Mutating a nanobody against an Arcticibacter DMP19 domain protein

The nanobody covers a mostly helical surface of its target, the DNA mimic protein DMP19 C-terminal domain-containing protein from Arcticibacter. Acidic side chains share this surface with aromatic rings and asparagines.

Target sequence: MGSAPVFAQSIDAVISSEMSDFKNRTIHSNLTTKVIDATPDQELVQVVKDNLLSKMKKSMKNEDQVFSMLSEPRQAIYTIWQVEAEVNNGGFKQLFSSPALKFAVHAQKSFNSIRAPRFAKLLAEVVEKEENGQISDQFTSFDEAFFALYDQEDLQKLKIAYIRHNKNEFIDN

Starting nanobody: EVQLVESGGGVVQPGGSLRLSCVASRIPVSSQAMAWYRQTPGNQRDWLATITINGGTYYADSVKGRFTVSRDNAKNTVYLQMNSLRPEDTALYYCRDLNESYWGQGTLVTVSS

All structures and binding effects here are computed, not measured. Numbering is sequential along each chain, and residues belong to the nanobody unless marked as the target's. Each candidate is compared with the parent sequence, the best design so far.

P28 in CDR1 rests on target M19, while R96 in CDR3 forms a salt bridge with target D154 and a hydrogen bond to the target Y150 backbone. How does binding change with P28→W and R96→H? Predicted binding deteriorates sharply. No reliable complex emerges, so neither mutation can be singled out.

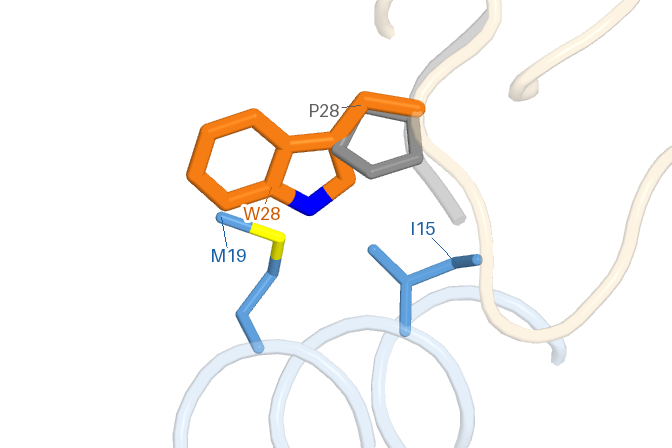
P28→W near target I15 and M19, overlaid on the parent pose, with the old side chain gray, the new one orange and target residues blue. Dashes in these pictures mark polar contacts in a single prediction; the description keeps to bonds found in a majority of the models.

In CDR3, N99 grazes target E84, N88 and Q156, and S101 lies against target Q156 and K157. Which way does affinity move with N99→S and S101→R? Steeply downward, in the prediction. The nanobody cannot be placed with confidence, and arginine may be too large for position 101.

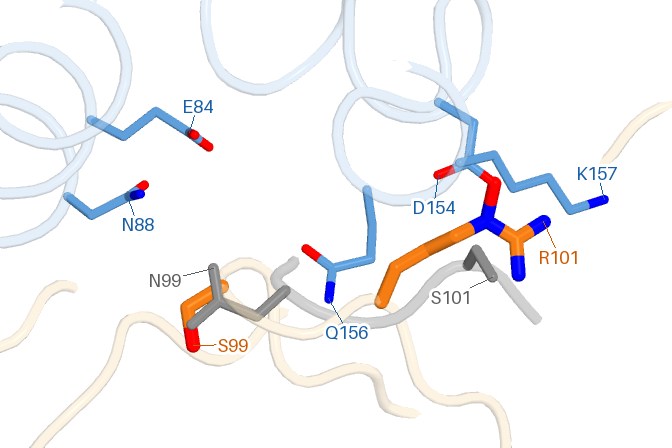
N99→S and S101→R with target E84, N88, D154, Q156 and K157.

In CDR2, Y58 covers target D143, E144 and F147, hydrogen bonding to the aspartate, while Y59 brushes target E144. Do Y58→K and Y59→L make the nanobody stick better? No, computed binding is worse. K58 forms a salt bridge with target D143, L59 makes no lasting contact, and T52 loses contacts with target N88, N89 and F147. The charge pair and some gains elsewhere apparently cannot replace the lost packing.

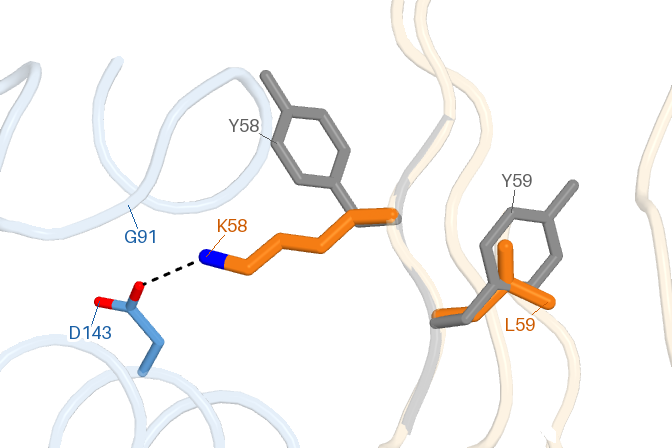
Y58→K and Y59→L near target G91 and D143, with the parent overlaid on the new pose.

P28 touches target M19, and I53 in CDR2 sits against target N88 and N89. What happens to binding with P28→L and I53→T? It is predicted to improve, and both mutations enter the parent sequence. L28 still touches target M19, while T53 keeps a backbone hydrogen bond with target N88 and adds a bond to target N89. E100 also gains a hydrogen bond to target Q156. Threonine plausibly suits the target's amides, though leucine may contribute too.

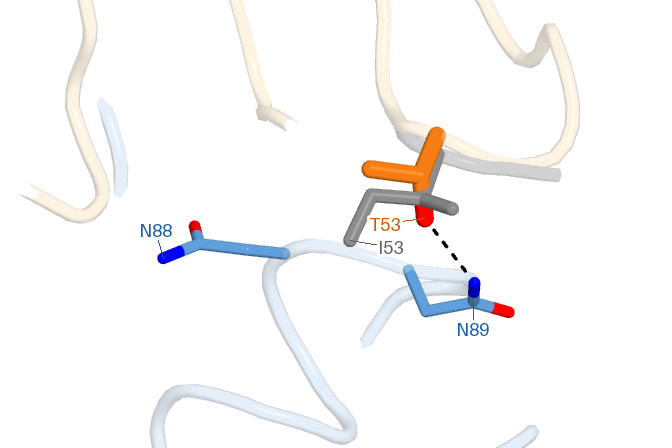
I53→T beside target N88 and N89.

Y58 contacts target T140, D143, E144 and F147, and L98 in CDR3 lies on target F147 and Y150. Where does affinity go with Y58→V and L98→I? The modelled affinity falls. V58 loses target T140 and the hydrogen bond to target D143, and I98 keeps only target Y150. These beta-branched side chains probably cover the patch less fully.

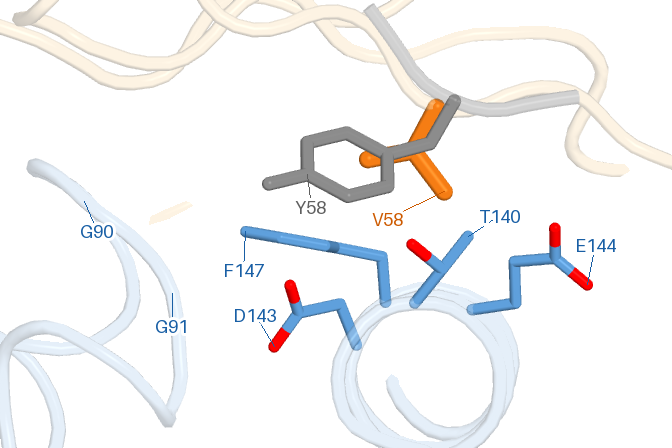
Y58→V with target T140, D143, E144 and F147.

T53 hydrogen bonds with target N88 and N89, while Y102 in CDR3 just reaches target Q42. Do T53→D and Y102→F tighten binding? No, predicted binding is far worse, and no dependable pose is found. An added negative charge may be unwelcome on this acidic target.

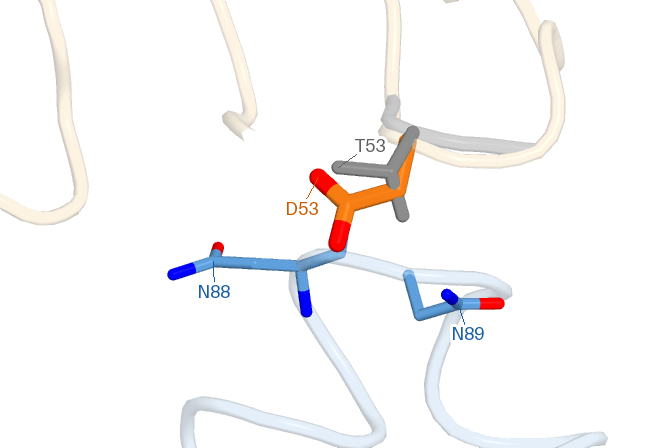
T53→D beside target N88 and N89.

A33 in CDR1 and N99 both lean on target N88. How does binding respond to A33→N and N99→L? It deteriorates greatly in the calculation. The complex is too uncertain to read, but crowding around that asparagine is one possibility.

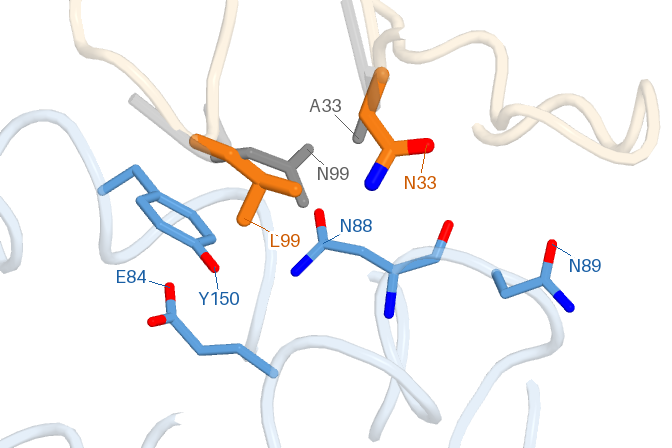
A33→N and N99→L with target E84, N88, N89 and Y150.

N54 in CDR2 hydrogen bonds to the backbone of target N89, and E100 to target Q156. Which direction does affinity take with N54→S and E100→R? Downward, as computed. S54 preserves the asparagine's contacts, whereas R100 only skims target F22, Q46 and Q156. The lost bond at position 100 is a plausible cause, though it is not isolated.

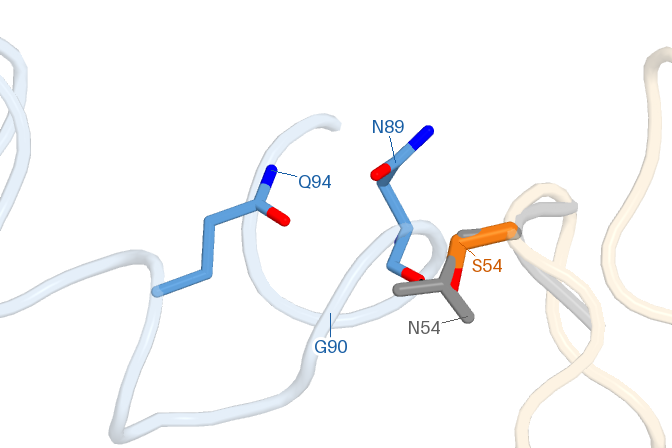
N54→S near target N89, G90 and Q94.

S31 in CDR1 has no lasting target contact, while T52 in CDR2 touches target N88, N89 and F147 and bonds to the target N89 backbone. Do S31→K and T52→A strengthen binding? Yes, predicted binding improves, and both are carried forward. K31 makes no steady contact, A52 only grazes the target asparagines, and T53 trades its bond to target N89 for one to the target N88 backbone. The contacts do not clearly explain the gain. Alanine may let the loop settle, or lysine may attract the acidic surface from a distance.

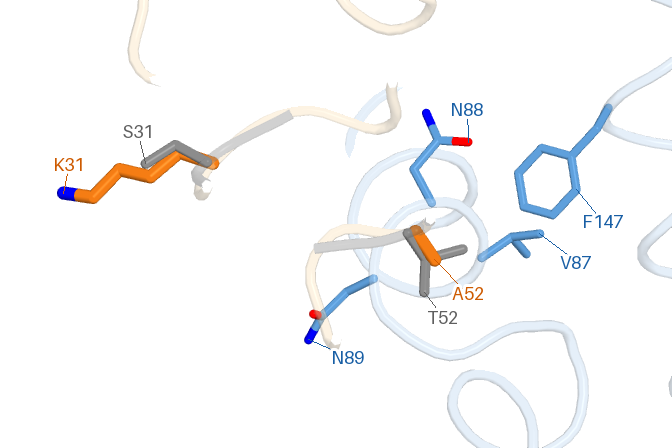
S31→K and T52→A with target V87, N88, N89 and F147.

L28 rests on target M19, and E100 bonds to target Q156. What change in binding follows L28→P and E100→G? A large predicted loss. P28 still meets target M19, but G100 loses the hydrogen bond and N99 no longer lies snugly against target N88. Glycine may loosen CDR3, and restoring proline may undo part of an earlier gain.

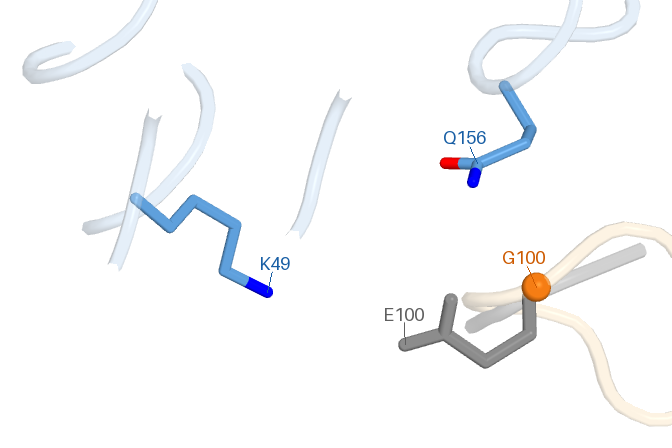
E100→G near target K49 and Q156.

R96 engages target Y150 and D154, and Y102 now lies against target Q42. Which way does affinity shift with R96→Y and Y102→W? Far downward, by the model. Y96 touches target Y150 without the arginine's polar bonds, W102 scarcely reaches target Q42, and E100 and S101 lose their hydrogen bonds to the target. The bulky rings may displace CDR3.

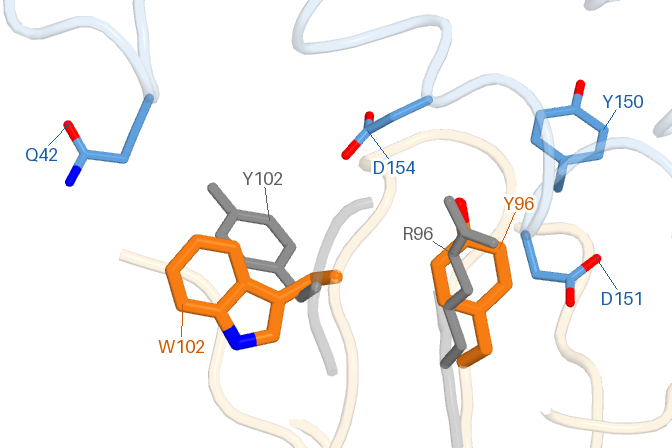
R96→Y and Y102→W with target Q42, Y150, D151 and D154.

A33 sits on target N88, and N54 is hydrogen bonded to target N89. Does the nanobody hold on better with A33→T and N54→L? No, binding is expected to be much worse, with no trustworthy pose. Threonine may crowd its site, or leucine may suit the polar surroundings poorly.

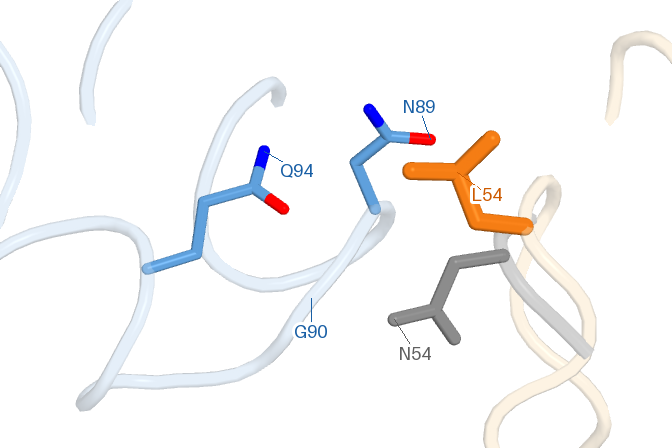
N54→L near target N89, G90 and Q94.

R96 bonds to the target Y150 backbone and pairs with target D154, while S101 bonds to that aspartate and touches target Q156. How does binding change with R96→G and S101→G? Predicted binding improves, and both join the parent sequence. The glycines make little or no contact, but framework Y37 and Y94 gain hydrogen bonds to the target F147 backbone and target D151, respectively. E100 now bonds to target Q156 through its backbone. The salt bridge appears dispensable, and removing bulk may let the framework sit closer.

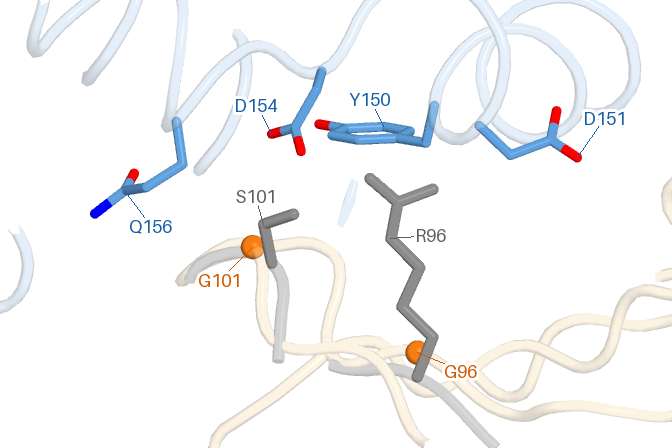
R96→G and S101→G with target Y150, D151, D154 and Q156.

A52 brushes target N88 and N89, and T53 bonds to the target N88 backbone. Where does affinity move with A52→I and T53→I? Computed affinity drops steeply. I52 presses on target N88, N89, G90 and F147, but position 53 loses a hydrogen bond to target N88, and N54 loses one to target N89. Extra packing seems a poor exchange for this polar network.

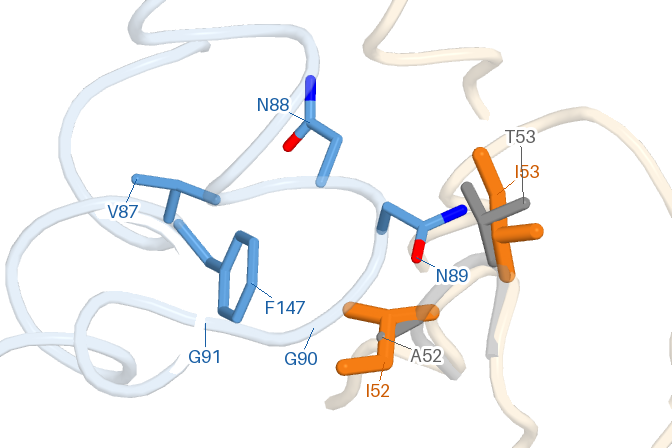
A52→I and T53→I with target N88, N89, G90 and F147.

Y59 lightly touches target E144, as G101 does target Q156. Do Y59→H and G101→L improve the grip? No, modelled binding is far weaker, and the nanobody's placement is uncertain. As with arginine earlier, size at position 101 is a possible cause.

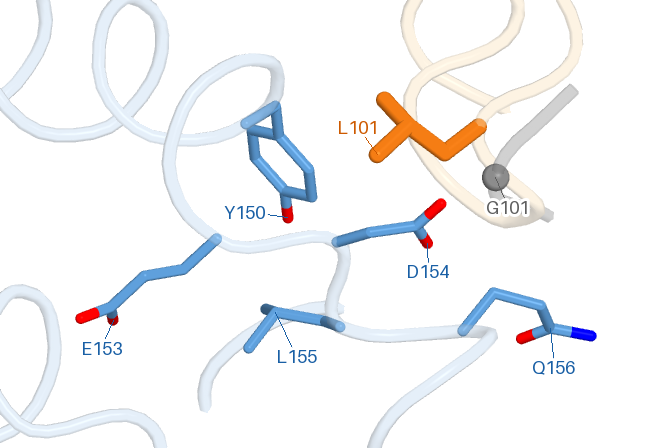
G101→L near target Y150, D154 and Q156.

A33 still meets target N88, and N54 bonds with target N89. What becomes of binding with A33→D and N54→I? It is predicted to deteriorate severely, leaving no convincing complex. Added size and charge at 33, or the missing amide at 54, could be responsible.

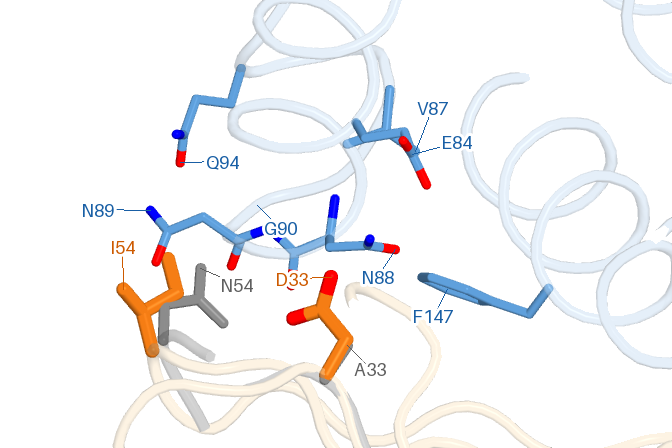
A33→D and N54→I near target E84, N88, N89 and Q94, overlaid on the parent pose.

The best design carries P28→L, S31→K, T52→A, I53→T, R96→G and S101→G. It is predicted to bind far better than the start, with a confidently modelled interface.

Final nanobody: EVQLVESGGGVVQPGGSLRLSCVASRILVSKQAMAWYRQTPGNQRDWLATIATNGGTYYADSVKGRFTVSRDNAKNTVYLQMNSLRPEDTALYYCGDLNEGYWGQGTLVTVSS

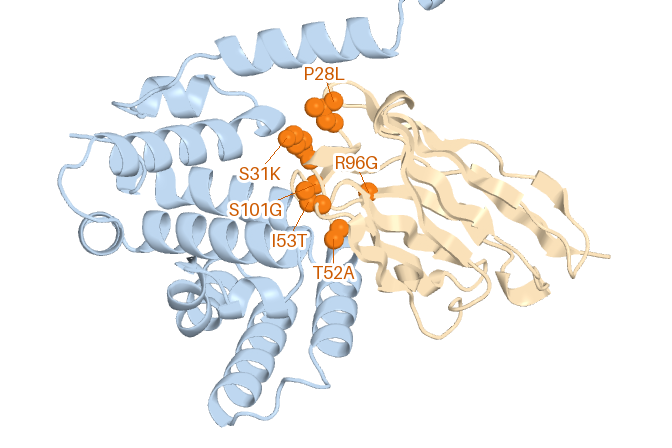
The final complex, with the target pale blue, the nanobody pale orange and side chains that differ from the start as orange spheres.

The predictions favor a binder that covers target F147 and Y150 with W47, T50, Y58, L98 and W103, supported by hydrogen bonds from Y37 and Y94. Around target N88 and N89, they favor small side chains at 33 and 52 and neutral polar ones at 53 and 54. Elsewhere, R26 and K64 pair with target E18 and E144, respectively, and leucine at 28 covers target M19. CDR3 fares best with glycine at 96 and 101 and glutamate at 100.

The predictions argue against bulk at 33, 52 and 101, rings at 96, hydrophobic side chains at 53 and 54, negative charge near the target asparagines, and removing the ring at 58. Because the mutations come in pairs, each single-position preference remains an inference.